The target was a colicin D C-terminal domain-containing protein from Pseudomonadota, and the sequence used may represent a single domain. The site comprised one face of a helix, the loop following it, and neighbouring strand and loop residues.

Target sequence: MKTKKNTETLTKFKSAIEAHLADASTLPKGTYQREKGSTVFFNSKTNNMVIIGADGKFVSGWKLDPNTPQFKNYLNNGVLQ

Starting binder, a nanobody (VHH): QVQLQESGGGLVQAGGSLRLSCTTSGFTHKPLKISWFRQAPGEEREFVGAIRQSSGSTYYADSVKGRFTISRDNAKNTFYLQMNSLKTEDTAVYYCAALVLGLLDLGSLKLGIYWGQGTQVTVSS

Structure prediction before any mutation:
């Protein structure tokens, strides 16, 4: 079911993901452990990442906290836990 | 039909220069970004550099920074990789890739990645 609020929210969501992926410094690096075959698109300037599944669909995204083991493991090993 | 066609590969001596071209056609929507990758035999595909379609801003892998430059000609739907001060380590098949983001029914997003066929660059000592 679609409403006016749903359409506006989808537009903002698409724009945010689009800006992240379009940035020249956003790189495909590593995989998300919870999504087999996924690719993590990481921007080292913003610490934002977007996870794209093996089928090309958006899975999730968030900002990595540089003070966490998750961030350090991802940078070192290319595996987002 | 979406197509990316690389050209300009060949044999060059170390220290030389080469310009690759990536001509795009058949896109319903302009790509967000054009990226260059390379792959040497027995190795994983390696990022080389990218250009953001909307702004023309660029980003390069450390191994090529200062030697390679990406540019575009919007009138020709063509992107270039200018490679200077070539090293034997630059020997690889070079690919361009176009990134397209689509919106599916119910608001899910789908990333399309379109690849060219590749062009061989061989740098001899």
């Amino acid at each position: 079911m679609k409403t006016k609020k749903n359409t506006e929210t989808l537009t903002k969501f698409k724009s945010a993901i689009e800006a992240h992926l379009a940035d020249a410094s956003t790189l495909p690096k590593g995989t998300y452990q919870r999504e087999k075959g996924s690719t993590v698109f990481f921007n080292s300037k913003t610490n934002n990442m977007v996870i794209i599944g093996a089928d090309g669909k958006f899975v999730s995204g968030w900002k990595l906290d540089p003070n966490t083991p998750q961030f350090k493991n991802y940078l070192n090993n290319g595996v987002l836990q | 039909q979406v197509q990316l066609q690389e050209s300009g590969g060949g044999l060059v001596q170390a220290g030389g220069s080469l310009r690759l071209s990536c001509t795009t056609s058949g896109f319903t929507h302009k790509p967000l970004k054009i990226s260059w990758f390379r792959q040497a035999p027995g190795e994983e595909r390696e990022f080389v550099g990218a250009i953001r379609q909307s702004s023309g801003s660029t980003y390069y892998a450390d191994s090529v920074k200062g030697r390679f430059t990406i540019s575009r000609d919007n009138a020709k739907n063509t992107f270039y990789l200018q490679m200077n001060s070539l090293k034997t380590e630059d020997t690889a098949v070079y690919y361009c890739a176009a990134l397209v983001l689509g919106l599916l029914d119910l608001g899910s997003l789908k990333l399309g990645i379109y690849w060219g066929q590749g062009t061989q660059v061989t740098v001899s000592s």

Residues are numbered sequentially along each chain, not by an antibody scheme. In the starting model, the binder's CDR1 and CDR2 loops met the end of the target helix and the loop around Ala24, while CDR3 lay along the helix and paired with the backbone of target Gly56 and Phe58. All structures and outcomes here were computed, and none reflects a measured affinity. Each design was made from, and compared with, the template, meaning the best design up to that point.

## Design 1: G102V

Binder Gly102, in CDR3, had no consistent contact with the target. Replacing it with valine left the modelled interface about the same, and the template was kept. The valine found no steady partner either, which suggested that its added hydrophobic surface went unused.

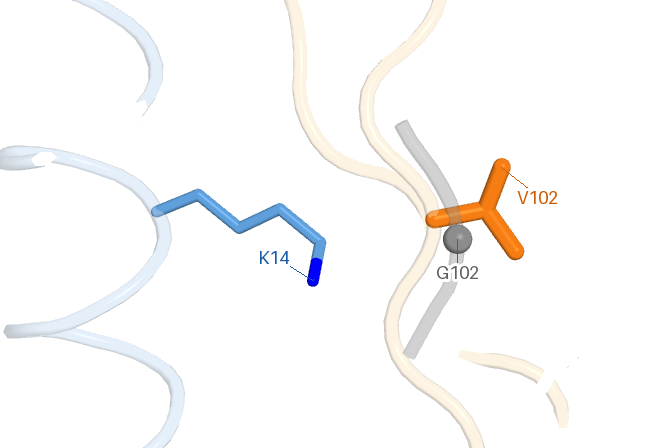
G102V near target Lys14, with the old residue in gray, the new side chain in orange and the target residue in blue. The close-ups each come from a single predicted structure, whose polar contacts are dashed; the text follows the consensus of the predictions, so the two can differ.

## Design 2: R52Y/K110L

Binder Arg52 in CDR2, which rested against target Ala22, became tyrosine, and Lys110 in CDR3, which lay on target Gly56, became leucine. The design was predicted to bind far worse and was dropped. It could not be placed reliably on the target. Both substitutions removed a long, flexible, positive side chain, but their effects could not be separated.

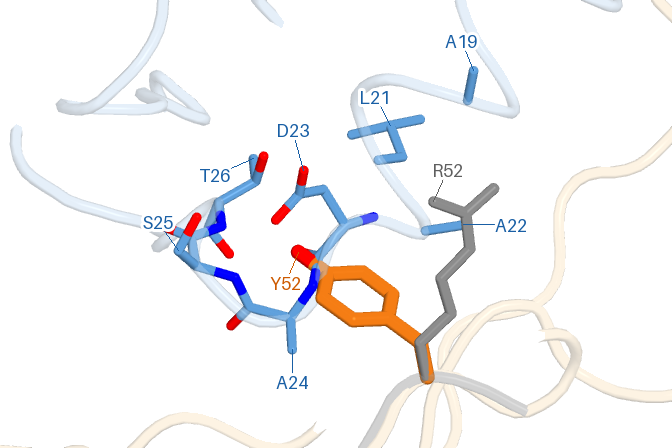
R52Y, overlaid on the template's pose, with target Ala19 and Leu21 through Thr26.

## Design 3: K110H

Binder Lys110, the neighbour of target Gly56, was changed alone to histidine. This was expected to hurt greatly, so lysine stayed. No dependable binding pose emerged. Position 110 sat between two binder residues that hydrogen-bonded to the target backbone, and a short, mostly neutral ring may have supported that stretch less well than lysine.

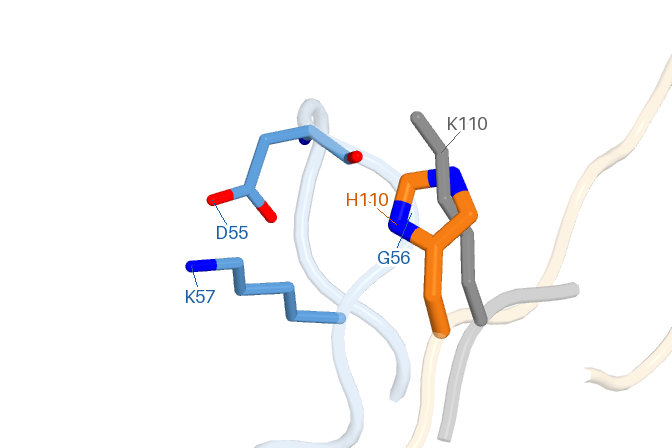
K110H beside target Asp55, Gly56 and Lys57.

## Design 4: L101K

Lysine replaced binder Leu101, a CDR3 residue nestled against Ile17, Glu18 and Leu21 of the target helix. Predicted binding was much worse, and the template stood. The pose was too uncertain to read contacts from. Although target Glu18 offered an opposite charge, the cost of burying a charged amine beside two hydrophobic residues probably outweighed any attraction.

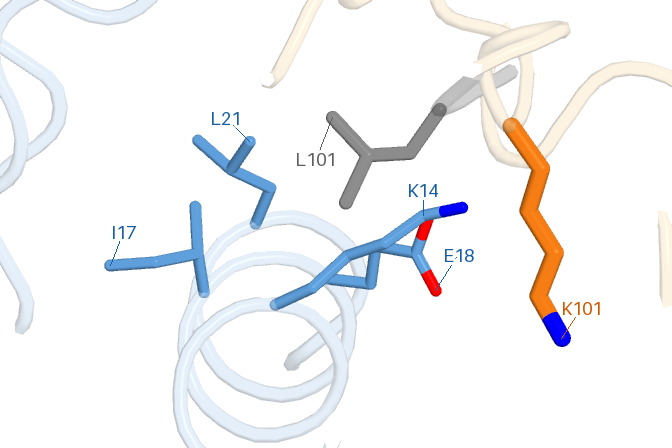
L101K among target Lys14, Ile17, Glu18 and Leu21.

## Design 5: L111V

Binder Leu111 in CDR3 touched target Phe41 and Ile52 and shared a backbone hydrogen bond with target Gly56. Shortening it to valine made little difference to predicted binding, and leucine was retained. Valine kept the hydrogen bond and the Ile52 contact while exchanging Phe41 for target Leu21, and binder Leu109 gained packing against target Phe58. This hydrophobic patch apparently accepted either branched side chain.

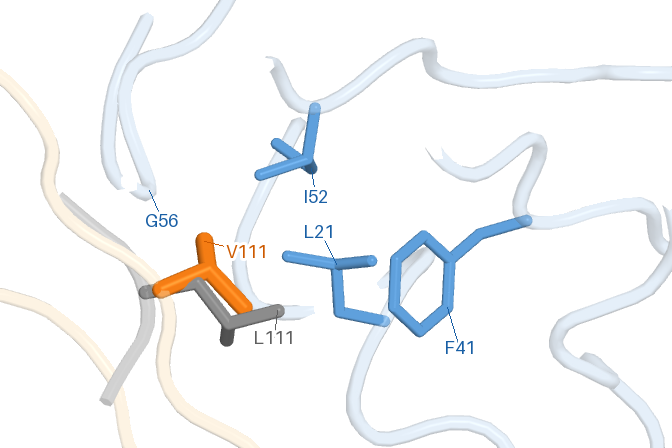
L111V with target Leu21, Phe41, Ile52 and Gly56.

## Design 6: L104F

Binder Leu104, in CDR3, leaned on target Lys57. With phenylalanine there, the modelled interface deteriorated, and the substitution was set aside. The ring made no lasting contact with the target. A larger hydrophobic residue does not necessarily bury more surface, and this rigid one may have been unable to fit where leucine had.

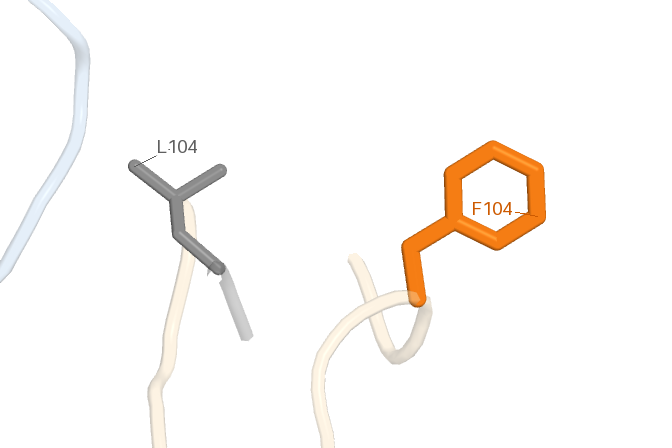
L104F, with the template overlaid on the new pose and no target residue close enough to draw.

## Design 7: K33Q/R52D

Binder Lys33 in CDR1, which hydrogen-bonded to the backbone of target Leu21, Asp23 and Thr26, became glutamine. Binder Arg52, against target Ala22, became aspartate. Together they were expected to hurt severely, and neither was kept.

The model gave no trustworthy pose. A lysine amine can donate hydrogen bonds to three carbonyl oxygens at once, which the shorter, neutral glutamine would struggle to match. The charge reversal at position 52 was also a plausible cause.

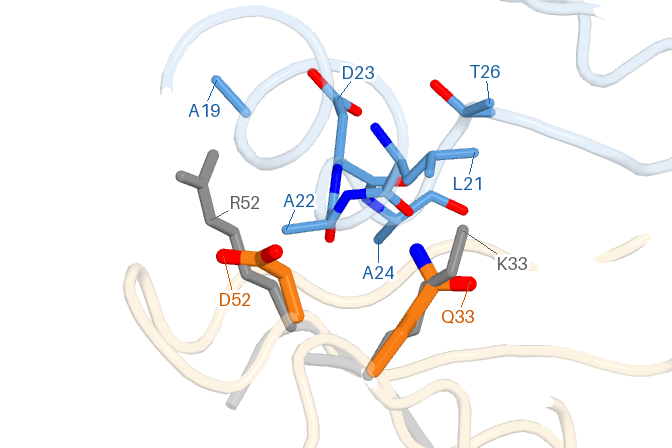
K33Q/R52D, overlaid on the template's pose, with target residues including Leu21, Ala22, Asp23 and Thr26.

## Design 8: L32M/L111S

Methionine replaced binder Leu32 in CDR1, which touched target Glu18 and Ala22, and serine replaced binder Leu111, which covered target Phe41 and Ile52. The pair was predicted to bind far worse and was discarded. Its position on the target was uncertain. Since valine had been tolerated at 111, a small polar serine may have left the hydrophobic patch poorly covered, though the methionine could have contributed.

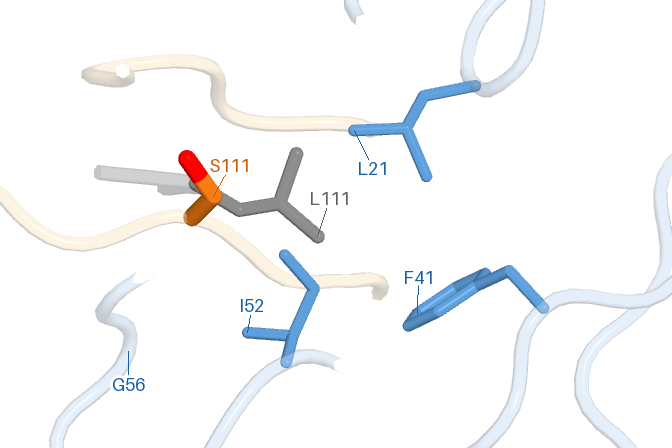
L111S facing target Leu21, Phe41, Ile52 and Gly56.

## Design 9: L106D

Binder Leu106, a CDR3 residue with no stable target contact, became aspartate. The modelled interface improved, and this design became the template. Asp106 only grazed target Lys57, while the backbone of binder Gly107 gained a hydrogen bond to target Lys14. A negative charge probably suited this lysine-rich edge of the site better than an unengaged hydrophobic side chain.

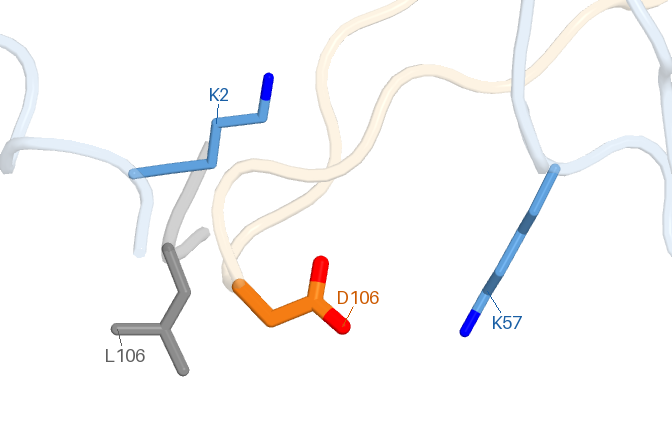
L106D with target Lys2 and Lys57.

## Design 10: Q53V/G102V

Valines replaced binder Gln53 in CDR2 and Gly102 in CDR3, neither of which steadily touched the target. The result was predicted to bind better, so both substitutions joined L106D in the template.

Val53 still had no steady contact, and Val102 only brushed target Lys14. Binder Leu101 and Leu109 regained packing against target Ile17 and Phe13, respectively, while binder Gly107 lost its hydrogen bond. The valines may have acted indirectly, through loop shape. G102V alone had been neutral, but on a different template, so neither substitution could be given the credit.

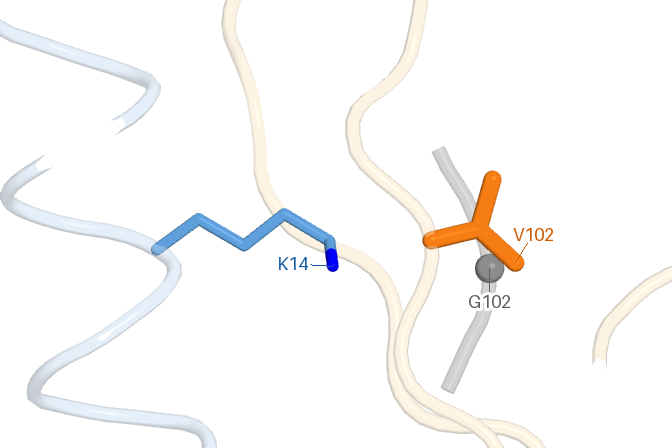
G102V next to target Lys14.

## Design 11: R52P

Binder Arg52, which lay against target Ala22, was changed alone to proline. The modelled interface deteriorated sharply, and arginine remained. Proline scarcely reached Ala22. It removed both length and charge, and its ring, which restricts the backbone and eliminates an amide hydrogen, may also have distorted CDR2.

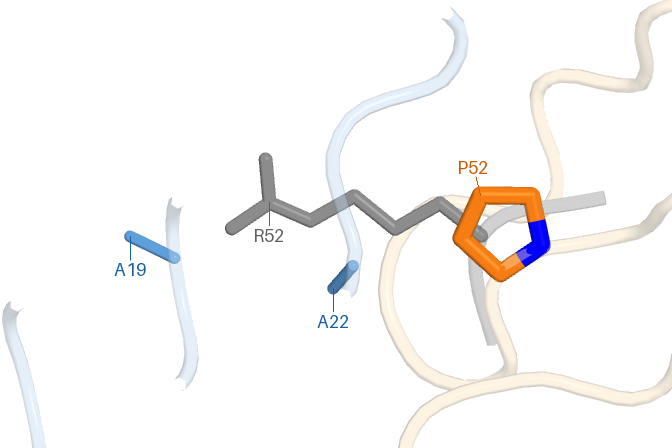
R52P near target Ala19 and Ala22.

## Design 12: T58V

Binder Thr58 in CDR2 made only glancing contact with target Ala24. Valine in its place was expected neither to help nor to hurt, and was not adopted. It touched Ala24 just as lightly. The two side chains have nearly the same shape, so the threonine hydroxyl seemed to contribute little.

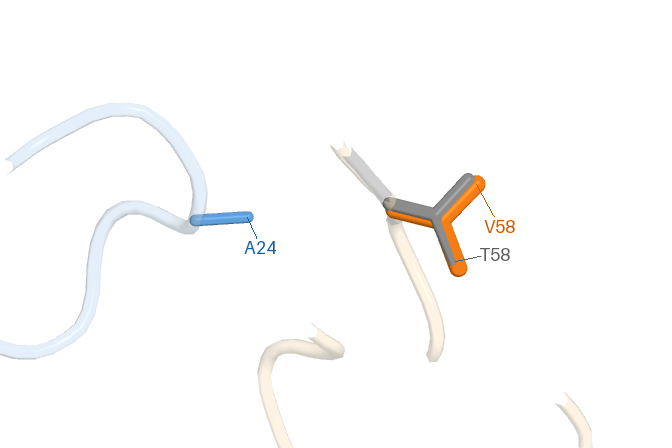
T58V beside target Ala24.

## Design 13: R52M

Methionine, long and flexible but uncharged, replaced binder Arg52 opposite target Ala22. This design was predicted to bind far worse, leaving the template unchanged.

Methionine still packed against Ala22, and binder Lys110 gained contact with target Lys57. However, binder Lys33 lost its hydrogen bonds to target Asp23 and Thr26, and binder Phe47 came away from target Leu27. Taken with the proline result, this suggested that touching Ala22 was not enough, and that arginine's charged head helped hold the surrounding interface in place.

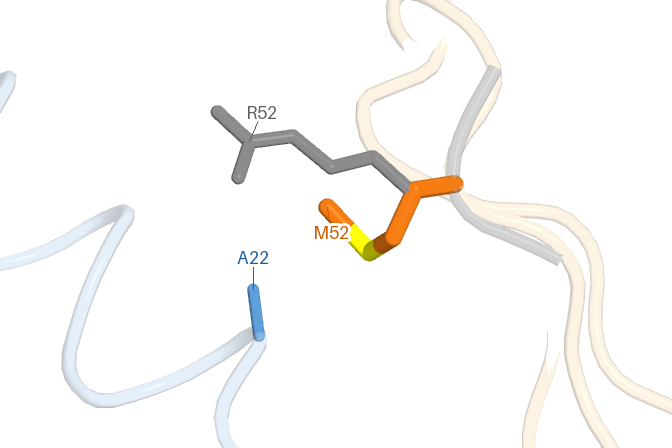
R52M at target Ala22, with the template overlaid on the new pose.

## Design 14: Y59N

Binder Tyr59 in CDR2 spread across target Ala24, Ser25 and Leu27. With asparagine instead, predicted binding held roughly level, and tyrosine was kept. Asn59 lost Leu27 but still touched the other two and hydrogen-bonded to the Ala24 backbone. Binder Lys33 also picked up contact with target Ala22. These gains may have offset the missing aromatic surface.

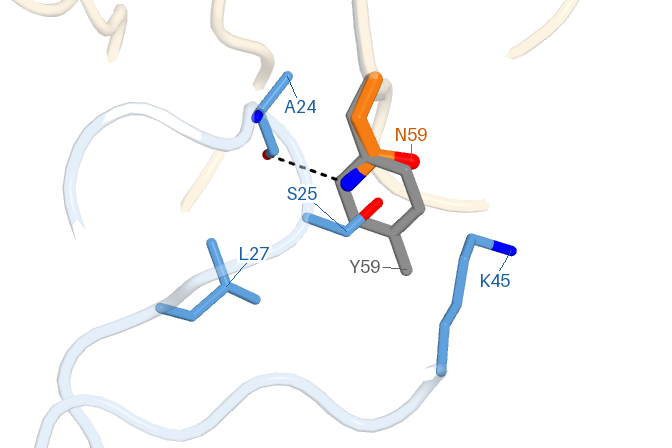
Y59N with target Ala24, Ser25, Leu27 and Lys45.

## Design 15: L104V/S108R

Binder Leu104 and Ser108, both in CDR3 and only lightly touching target Lys57 in this template, became valine and arginine. The combination was expected to hurt and was not carried forward.

Val104 had no steady contact, while Arg108 pressed against Lys57, bringing two positive charges together. Binder Leu101 lost target Ile17, and binder Leu109 lost target Phe13. Repulsion was a reasonable explanation, but replacing Leu104 had been unfavorable before, so either substitution could have been responsible.

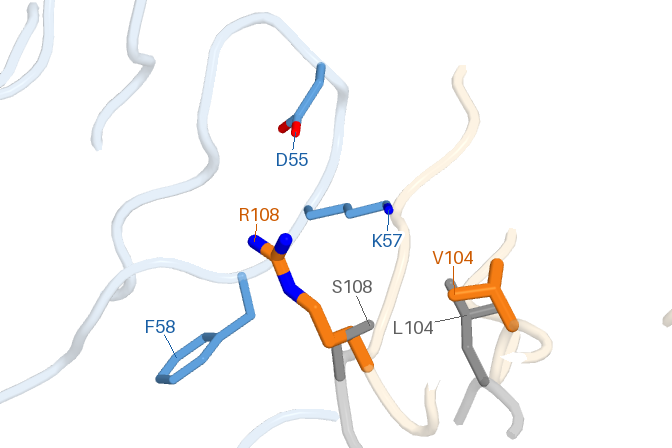
L104V/S108R with target Asp55, Lys57 and Phe58.

## Design 16: L99W

Binder Leu99, near the start of CDR3, rested on target Leu21. When it became tryptophan, the modelled interface improved, and the design took over as the template.

Trp99 reached target Pro28 and Phe41, and binder Leu111 took up the contact with Leu21. Binder Tyr59 gained packing against target Lys45, and binder Gly107 recovered its hydrogen bond to target Lys14. In exchange, binder Leu32, Leu101 and Leu109 lost their respective contacts with target Glu18, Ile17 and Phe13. The broad indole probably suited the proline and phenylalanine rings well enough to outweigh those losses.

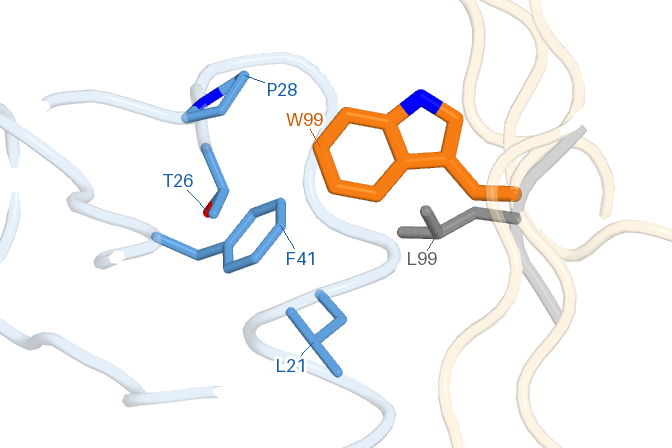
L99W among target Leu21, Thr26, Pro28 and Phe41.

The best design overall carried Q53V/L99W/G102V/L106D and was predicted to bind far better than the starting nanobody.

Final sequence: QVQLQESGGGLVQAGGSLRLSCTTSGFTHKPLKISWFRQAPGEEREFVGAIRVSSGSTYYADSVKGRFTISRDNAKNTFYLQMNSLKTEDTAVYYCAAWVLVLLDDGSLKLGIYWGQGTQVTVSS

Its interface was modelled with confidence. Binder Asp106 formed a salt bridge with target Lys57, and binder Phe37 and Ile113 joined Trp99 against target Pro28 and Phe41, respectively.

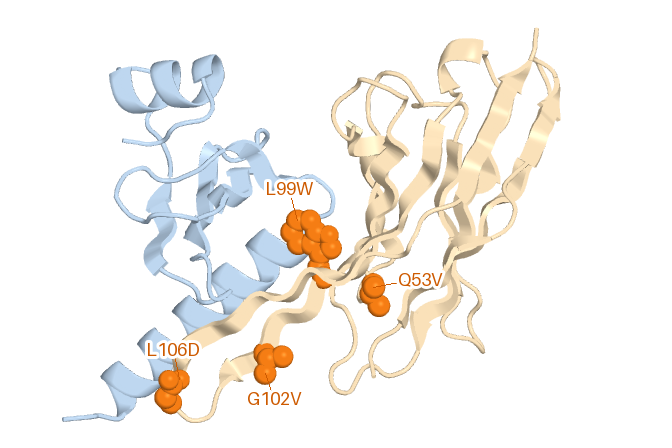
The whole final complex, with the target in pale blue, the binder in pale orange and the side chains that differ from the start as orange spheres.

Against this target, the predictions favored a hydrophobic centre with specific polar contacts on either side. In the centre, the binder did best with a large aromatic residue at 99 over target Pro28 and Phe41, leucine at 101 against the helix, and leucine or valine at 111. On one side, binder Lys33 engaged the target backbone at the helix end, with Arg52 nearby, and every design that replaced this arginine was predicted to bind far worse. On the other, binder residues 109 and 111 paired with the target backbone, with lysine preferred between them, leucine at 104, and an acidic residue at 106 facing target Lys57.

Binder positions 58 and 59 tolerated the substitutions tried, and valines at 53 and 102 were favored as a pair. The predictions argued against lysine at 101, histidine at 110 and phenylalanine at 104. With less certainty, because each came with a second substitution, they also argued against glutamine at 33, serine at 111 and a positive charge at 108 beside target Lys57.